The target was a DUF4274 domain-containing protein from the Terrabacteria group: MVYNDLRSKLNEYNWDDGFEIPKQILAAPSCDLALALEIFYLSDGYAFLDDSTKTTDLKEWRKFITVLYDDILNNKFPKTSTAFEIPLSQVQKYKLQKKGISKIFLTDL

The starting binder was a nanobody of 123 residues: EVQLVESGGGLVKPGGSLRLSCAASGFTFSRYAMAWFRQAPGKEREFVSAIGPAGVTLYADSVKGRFTISRDNAKNSLYLQMNSLRAEDTAVYYCAAGYVFYDVGDLEDYFVWGQGTLVTVSS

In silico complex, binder last:
């Protein structure tokens, strides 16, 4: 599946439909770091990094987001020329930096 | 044109329930965090609840256990089920859309706002 097909699948995806489509996108050879980070933030990744949802019982989300977090952190996704602006304010980025969150989640591509 | 339109406000007795709705148009609803804020007479607008695209929720301490936020991305709609209403819940309730962040009380994270729907809790 080529990159533009992955982009189209993500654009048409409804998060009410679970995590199978995001998993398929992330497993494809053409999925780069920019697309993985976009999926991470669209799937409530900030809530995972900030740990502000520890009382929420969302087992499928936690399993999905934890795997994606680990895969990004371990450089599973190749960096390409694709741009991505991290959808966080400077205050949010500073807060996460102070918690020790890796720059890979905080740096615009 | 980007729009958020709230509905479902009204007069209700203490202990009663209301369900607010917010219809969104002009943007890709499913890609953004959605929130409810409220503003009581003479007070500043305050955070009530937020829900991310994947369904992760946050609540202000004052409404936990009584209010339930939900969204239906296929219908471009946000909801707030309000149970066990109290006089102090009286306010204009606003729907807002923002980035994937929902820090409590940070109004600058939201780029579009509805005009509000009035909820009055009175005996």
């Amino acid at each position: 599946m080529v990159y533009n097909d992955l982009r189209s699948k993500l654009n048409e995806y409804n998060w009410d439909d679970g995590f199978e489509i995001p998993k398929q996108i992330l497993a494809a050879p053409s999925c780069d770091l920019a697309l993985a980070l976009e999926i991470f933030y669209l799937s409530d990744g900030y809530a995972f990094l900030d740990d502000s949802t520890k009382t929420t019982d969302l087992k499928e989300w936690r399993k999905f987001i934890t795997v994606l977090y680990d895969d990004i952190l371990n450089n599973k996704f190749p960096k390409t020329s694709t741009a991505f602006e991290i959808p966080l304010s400077q205050v949010q980025k500073y807060k996460l930096q102070k918690k020790g969150i890796s720059k890979i989640f905080l740096t615009d591509l | 044109e980007v729009q958020l339109v709230e509905s479902g406000g009204g007069l209700v007795k203490p202990g009663g329930s209301l369900r607010l709705s917010c219809a969104a148009s002009g943007f890709t609803f499913s890609r953004y965090a959605m929130a409810w804020f409220r503003q009581a007479p003479g007070k500043e607008r305050e955070f009530v609840s937020a829900i991310g695209p994947a369904g992760v929720t946050l609540y202000a301490d004052s409404v936990k256990g009584r209010f339930t936020i939900s969204r239906d991305n296929a219908k471009n709609s946000l909801y707030l089920q309000m149970n066990s209403l109290r006089a102090e819940d009286t306010a204009v309730y606003y729907c807002a859309a923002g980035y994937v962040f929902y820090d409590v009380g940070d109004l600058e994270d939201y780029f579009v706002w509805g005009q509000g729907t009035l909820v009055t809790v009175s005996s």

The site combined helices and loops, with acidic target residues (Asp16, Glu38, Asp44) among hydrophobic ones (Trp15, Leu42, Trp61). In the starting complex, binder Arg31 in CDR1 formed a salt bridge with target Glu38, the CDR2 backbone hydrogen-bonded to target Asp44, and Val100 in CDR3 rested on target Pro87. All structures and binding outcomes described here were computed, and none was measured. Residues are numbered sequentially along each chain.

In the first step, Pro53Tyr was read as a probable loss in affinity relative to the starting design. The binder's proline had lightly touched target Trp15, Leu42 and Asp44. The variant could not be placed reliably, so crowding by the aromatic ring was only a possible explanation.

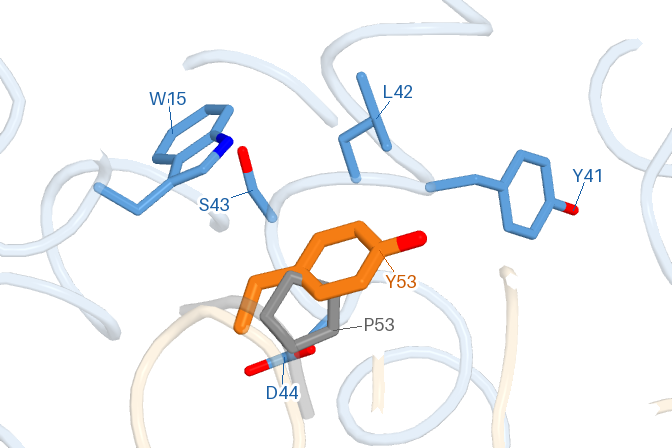
Pro53Tyr beside target Trp15, Leu42 and Asp44, with the old side chain in gray, the new one in orange and target residues in blue. These views use one predicted model apiece and draw its polar contacts as dashes; a bond that most other predictions lack is treated as absent in the text.

Introducing Val56Leu + Leu58Tyr gave a predicted decline in binding. Binder Val56 had nestled against target Asp44, Thr53, Leu58 and Trp61, while the binder's own Leu58 lay on target Ser52. Both substitutions added bulk, but no dependable complex emerged to show whether either clashed.

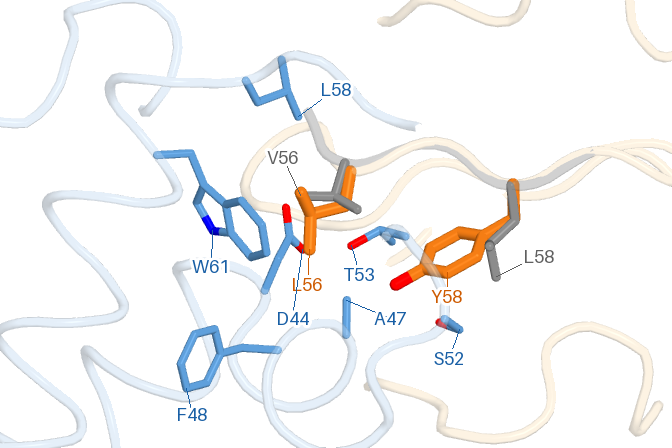
Val56Leu + Leu58Tyr laid onto the earlier pose, near target Asp44, Ser52, Leu58 and Trp61.

With Ser30Met + Arg31Ile + Gly52Tyr + Ala54Asn, predicted binding went down sharply. Isoleucine could reproduce neither the salt bridge from binder Arg31 to target Glu38 nor its hydrogen bond to target Asn11, and two small CDR2 residues beside target Asp44 were enlarged. The resulting geometry was uncertain.

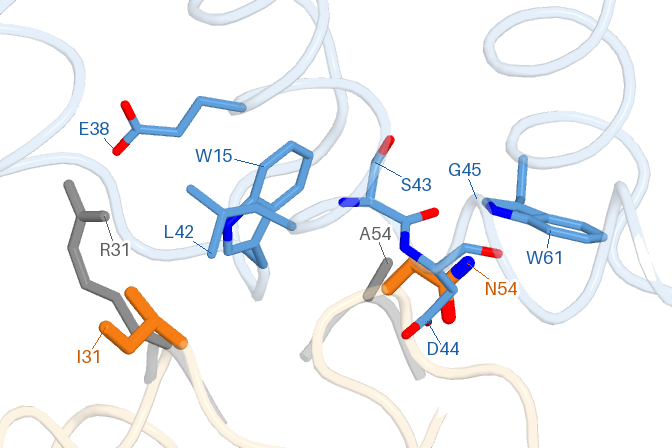
Arg31Ile and Ala54Asn laid onto the earlier pose, near target Glu38, Leu42, Ser43 and Asp44.

According to the model, Ala54Asn + Gly55Glu + Val100Tyr + Asp103Trp likely diminished binding greatly. Binder Ala54 and Gly55 had offered backbone hydrogen bonds to target Asp44, and a glutamate there may have been repelled. The variant had no trustworthy placement, however, and the new CDR3 rings could also have contributed.

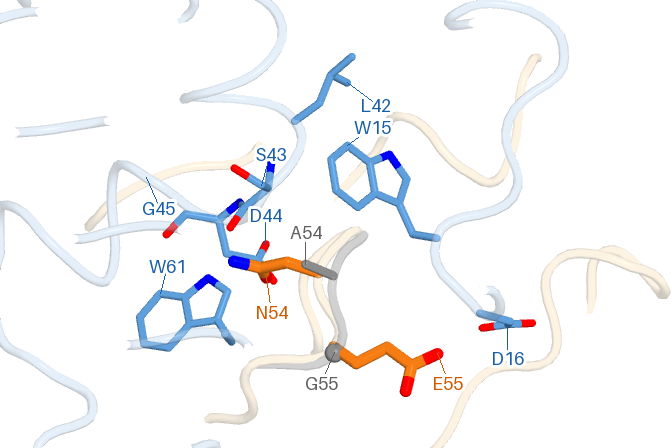
Ala54Asn and Gly55Glu laid onto the earlier pose, near target Asp16, Ser43 and Asp44.

Pro53Ile + Tyr99Ile likely favored complex formation, and the variant became the running best. Binder Ile53 packed against target Trp15 and Leu42, which proline had only grazed. Unlike proline, it also had a backbone NH to donate, and its main chain bonded to target Asp44. Nearby, binder Ala54 gained contact with target Phe19. Binder Ile99 made no lasting contact, which pointed to position 53, although this step did not separate the two.

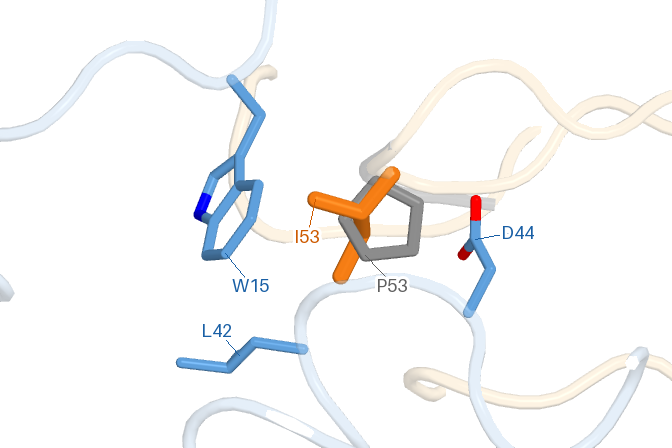
Pro53Ile with target Trp15, Leu42 and Asp44.

Ser30Arg was read as a probable gain in affinity and was carried forward. The binder's serine had scarcely reached target Trp15, whereas arginine hydrogen-bonded to the backbone of target Asn11 and Tyr13 and lay along Glu12 and Asn14. Its length and hydrogen-bond donors plausibly suited this stretch of main chain, outweighing a lost bond from binder Arg31 to target Leu10.

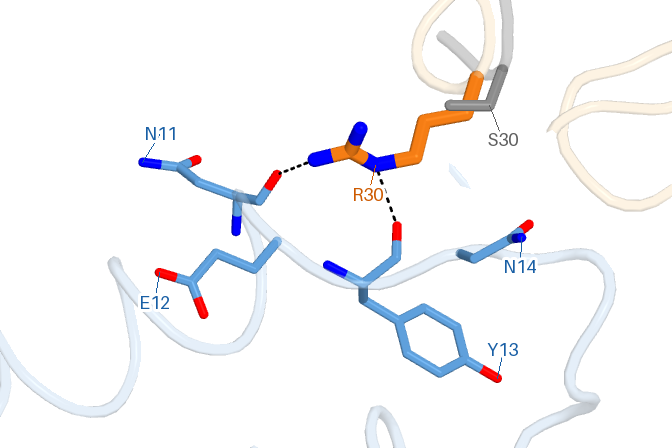
Ser30Arg with target Asn11, Glu12, Tyr13 and Asn14.

Introducing Leu58Ser gave no real shift in predicted binding, and the running best was unchanged. Binder Leu58 by then had no stable partner, and serine only brushed target Lys54, as befitted a peripheral position.

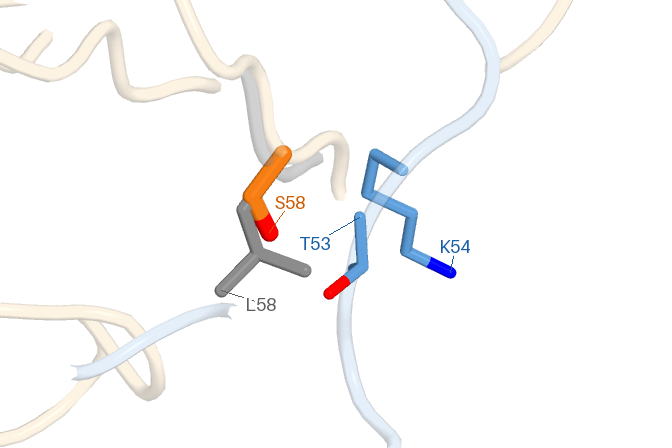
Leu58Ser with target Thr53 and Lys54.

With Gly55Tyr + Val56Thr, predicted binding stayed about level, and the pair was not kept. Binder Tyr55 hydrogen-bonded to target Asp16, while Thr56, similar in shape to valine, stayed against target Trp61 and added a bond to Asp44. These gains may have been offset, since binder Asn73 lost its bonds to target Asp16 and binder Ala54 left target Phe19.

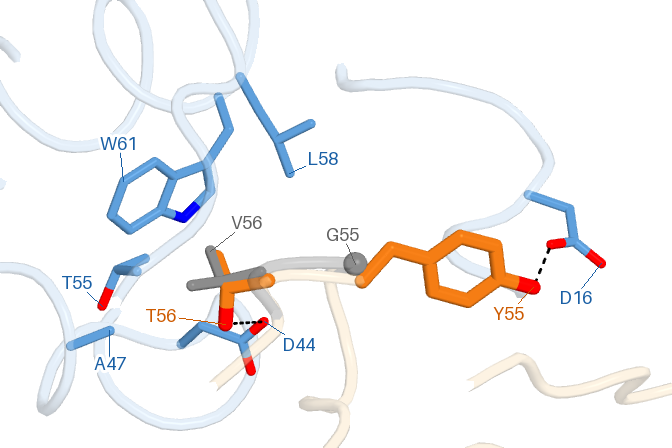
Gly55Tyr + Val56Thr with target Asp16, Asp44, Thr55 and Trp61.

The model indicated that Arg31Asn + Gly52Lys likely weakened binding severely. Asparagine lacked the charge to pair with target Glu38, and lysine put a long chain where the binder's glycine had just touched target Asp44. No credible arrangement was found, despite the apparent opportunity for a new salt bridge.

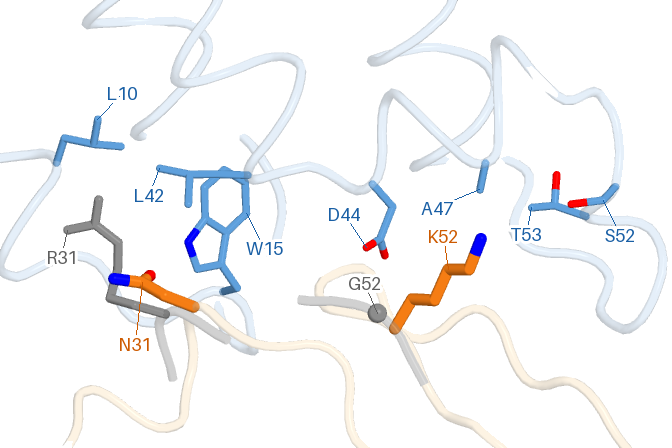
Arg31Asn + Gly52Lys with target Leu10, Trp15, Leu42 and Asp44.

Val56Phe likely disfavored complex formation strongly. Binder Val56 had fitted among target Asp44, Ala47, Leu58 and Trp61, and the variant yielded no reliable complex. Together with the tolerance of threonine, this single substitution suggested a recess with room for only a compact side chain.

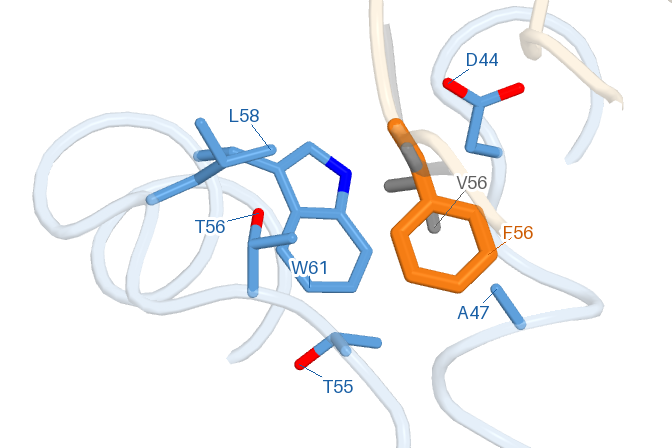
Val56Phe with target Asp44, Ala47, Leu58 and Trp61.

The reading for Ile53Ser was a probable loss in affinity. Serine kept the backbone bond to target Asp44 and added a bond to the main chain of Leu42, but gave up the packing on Trp15 and Leu42. Binder Arg30 and Ala54 also lost contact with target Glu12 and Phe19, respectively. A hydrogen bond apparently could not replace hydrophobic burial here.

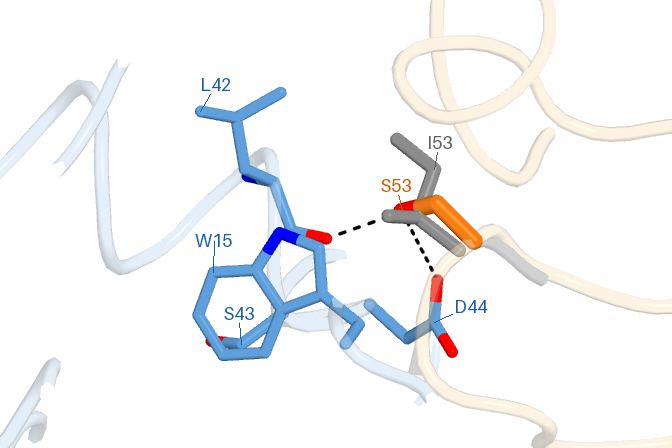
Ile53Ser with target Trp15, Leu42, Ser43 and Asp44.

Introducing Ile53Tyr + Val100Trp produced a steep decline in computed binding. Binder Tyr53 still met target Leu42 but no longer Trp15, and binder Trp100 merely skimmed target Pro87, on which valine had rested. At both positions the larger residue packed less well.

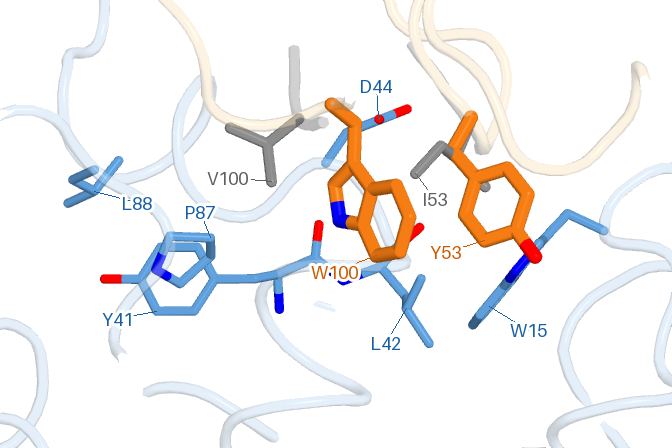
Ile53Tyr + Val100Trp with target Trp15, Leu42, Asp44 and Pro87.

With Ile53Lys + Val56Ser, expected binding fell a long way. Lysine brought a charge to the position facing target Trp15 and Leu42, and serine removed nonpolar surface beside target Leu58 and Trp61. Both hydrophobic contacts may have suffered, though the complex was too uncertain to confirm it.

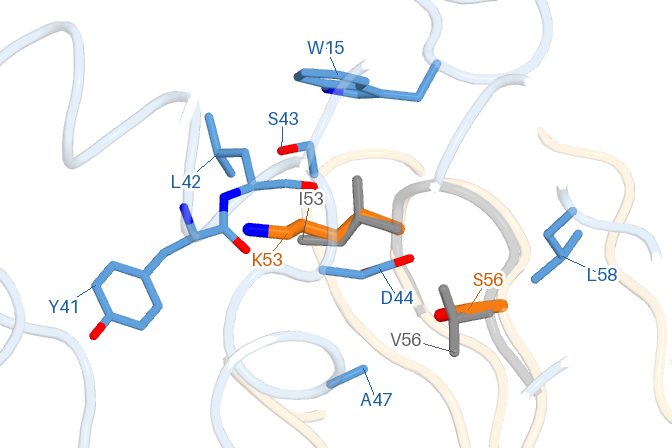
Ile53Lys + Val56Ser laid onto the earlier pose, near target Trp15, Leu42, Asp44 and Leu58.

By the model's account, Arg30Ser + Tyr32Lys + Ile53Pro + Tyr102Phe likely diminished binding. Binder positions 30 and 53 reverted to their original glancing contacts, which probably explained the loss. Binder Lys32 did not engage the target, and Phe102 lay on target Tyr46 and Ala47, whereas tyrosine had lain on Gln92.

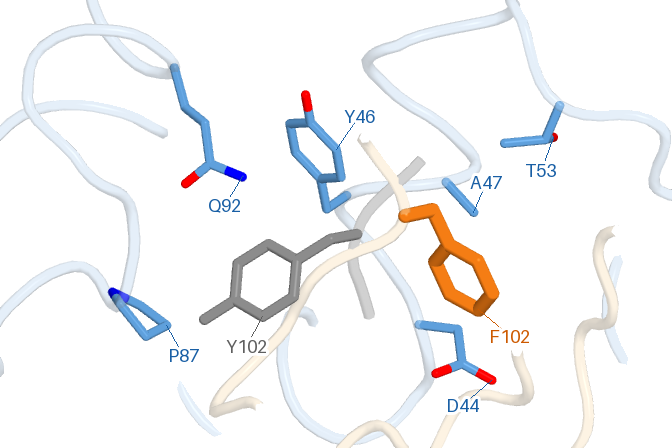
Tyr102Phe with target Tyr46, Ala47, Pro87 and Gln92.

Tyr32Lys + Leu58Ser + Gly98Ala + Leu107Ala likely favored complex formation, and all four entered the running best. None of these binder residues held the target steadily before or after, so their own contacts did not explain the gain. The effect may have been indirect: binder Arg31 and Tyr102 gained bonds to the backbone of target Leu10 and Pro87, respectively, although binder Asn73 lost its backbone bond to target Asp16.

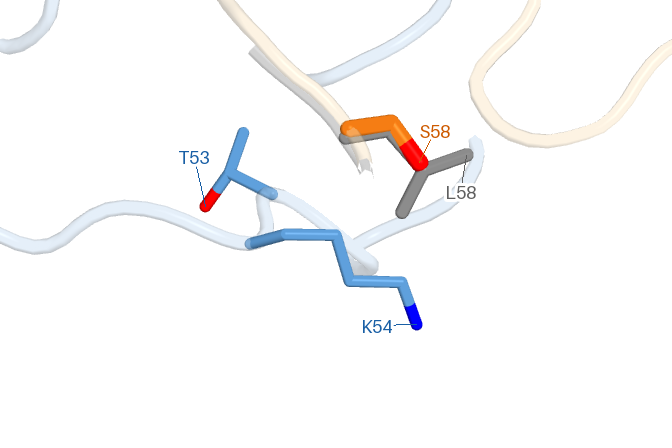
Leu58Ser beside target Thr53 and Lys54.

Ile53Asp + Gly55Lys was read as a probable large loss in affinity. Binder Lys55 formed a salt bridge with target Asp16, and binder Asp53 hydrogen-bonded to target Trp15 but abandoned Leu42. The bridge from binder Arg31 to target Glu38 also disappeared. A carboxylate on a hydrophobic patch, next to target Asp44, was plausibly costly.

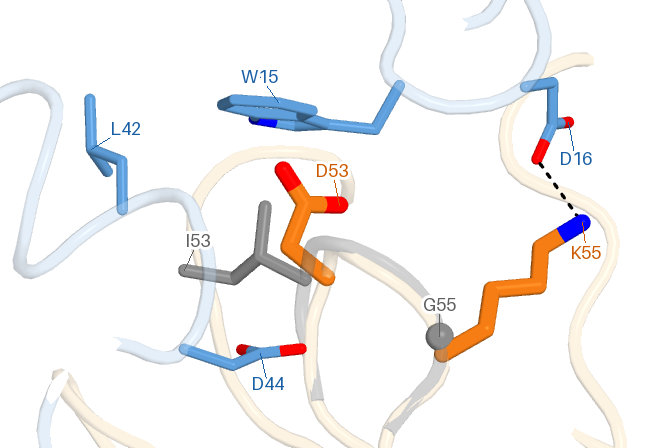
Ile53Asp + Gly55Lys with target Trp15, Asp16, Leu42 and Asp44.

Introducing Ile53Thr + Gly55Ala led to a large predicted decline in binding. Binder Thr53 stayed against target Trp15 but traded packing on Leu42 for hydrogen bonds to that residue's backbone and to Asp44. Binder Ala55 kept glycine's backbone bond. Lost hydrophobic contact was again a candidate, but serine alone had cost less, so the alanine may have contributed.

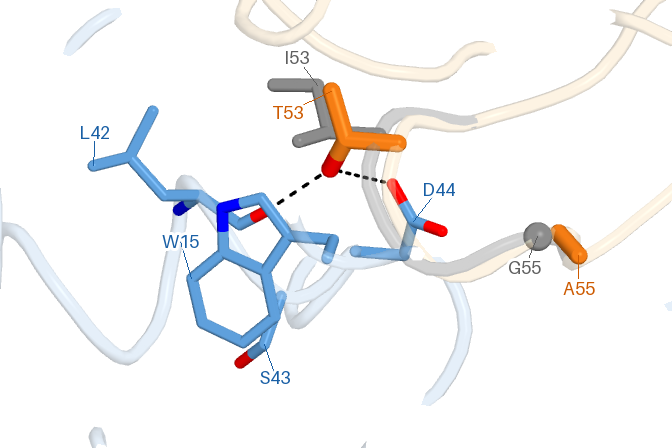
Ile53Thr + Gly55Ala with target Trp15, Leu42, Ser43 and Asp44.

With Phe101Ile + Asp109Ala, modelled binding went down. In CDR3, Phe101 had covered target Asp44 and Ala47, whereas isoleucine only grazed target Tyr46, and alanine removed the hydrogen bond from binder Asp109 to target Gln92. Binder Val100 also lost contact with target Tyr41. Either substitution could have been responsible.

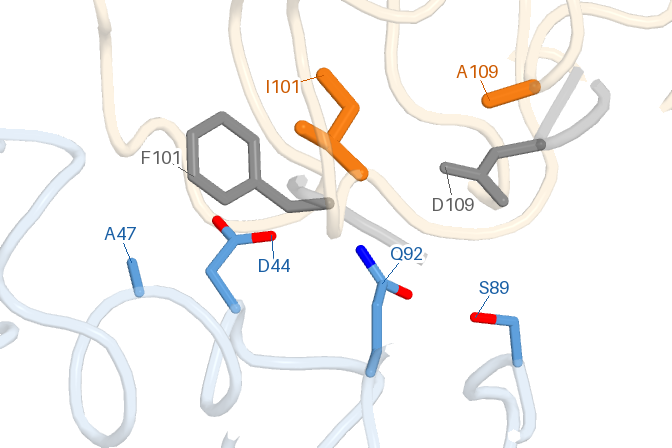
Phe101Ile + Asp109Ala with target Asp44, Ala47, Ser89 and Gln92.

The best design overall carried Ser30Arg + Tyr32Lys + Pro53Ile + Leu58Ser + Gly98Ala + Tyr99Ile + Leu107Ala. It was predicted to bind far better than the starting nanobody, with moderate confidence in the interface.

Its sequence was: EVQLVESGGGLVKPGGSLRLSCAASGFTFRRKAMAWFRQAPGKEREFVSAIGIAGVTSYADSVKGRFTISRDNAKNSLYLQMNSLRAEDTAVYYCAAAIVFYDVGDAEDYFVWGQGTLVTVSS

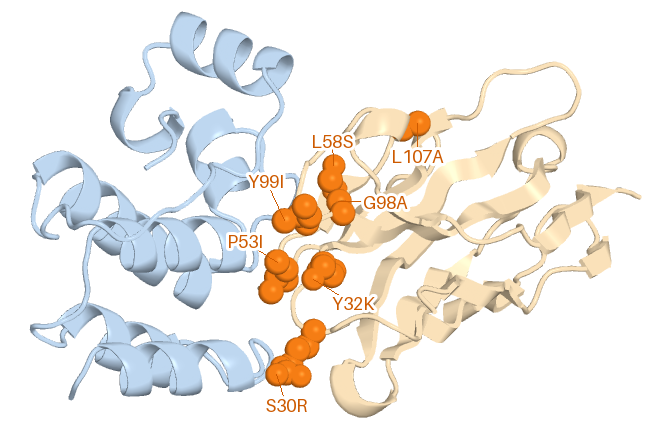
The whole final complex, with the target in pale blue, the binder in pale orange and side chains that differ from the start as orange spheres.

Taken together, the predictions favored a binder whose CDR2 backbone, from position 53 to 56, hydrogen-bonded to target Asp44, with closely fitted side chains at either end. Position 53 did best with isoleucine against target Trp15 and Leu42, and variants with proline, aromatic, polar or charged residues there all fared worse. Position 56 suited a compact branched residue beside target Trp61, either valine or, alongside Tyr55, threonine. In CDR1, the predictions favored arginine at 30 to reach the target backbone and, on the evidence of combined substitutions only, arginine at 31 to pair with target Glu38.

The favored interface was completed by binder Asn73 against target Asn14 and Asp16, and by CDR3, where Val100 lay on target Tyr41 and Pro87, Phe101 on target Asp44 and Ala47, and Tyr102 and Asp109 met target Gln92. Binder position 58 tolerated serine. The predictions argued against bulk at binder position 56 and, less directly, at 52, 54 and 100, and against giving up fitted hydrophobic packing for an extra hydrogen bond or salt bridge.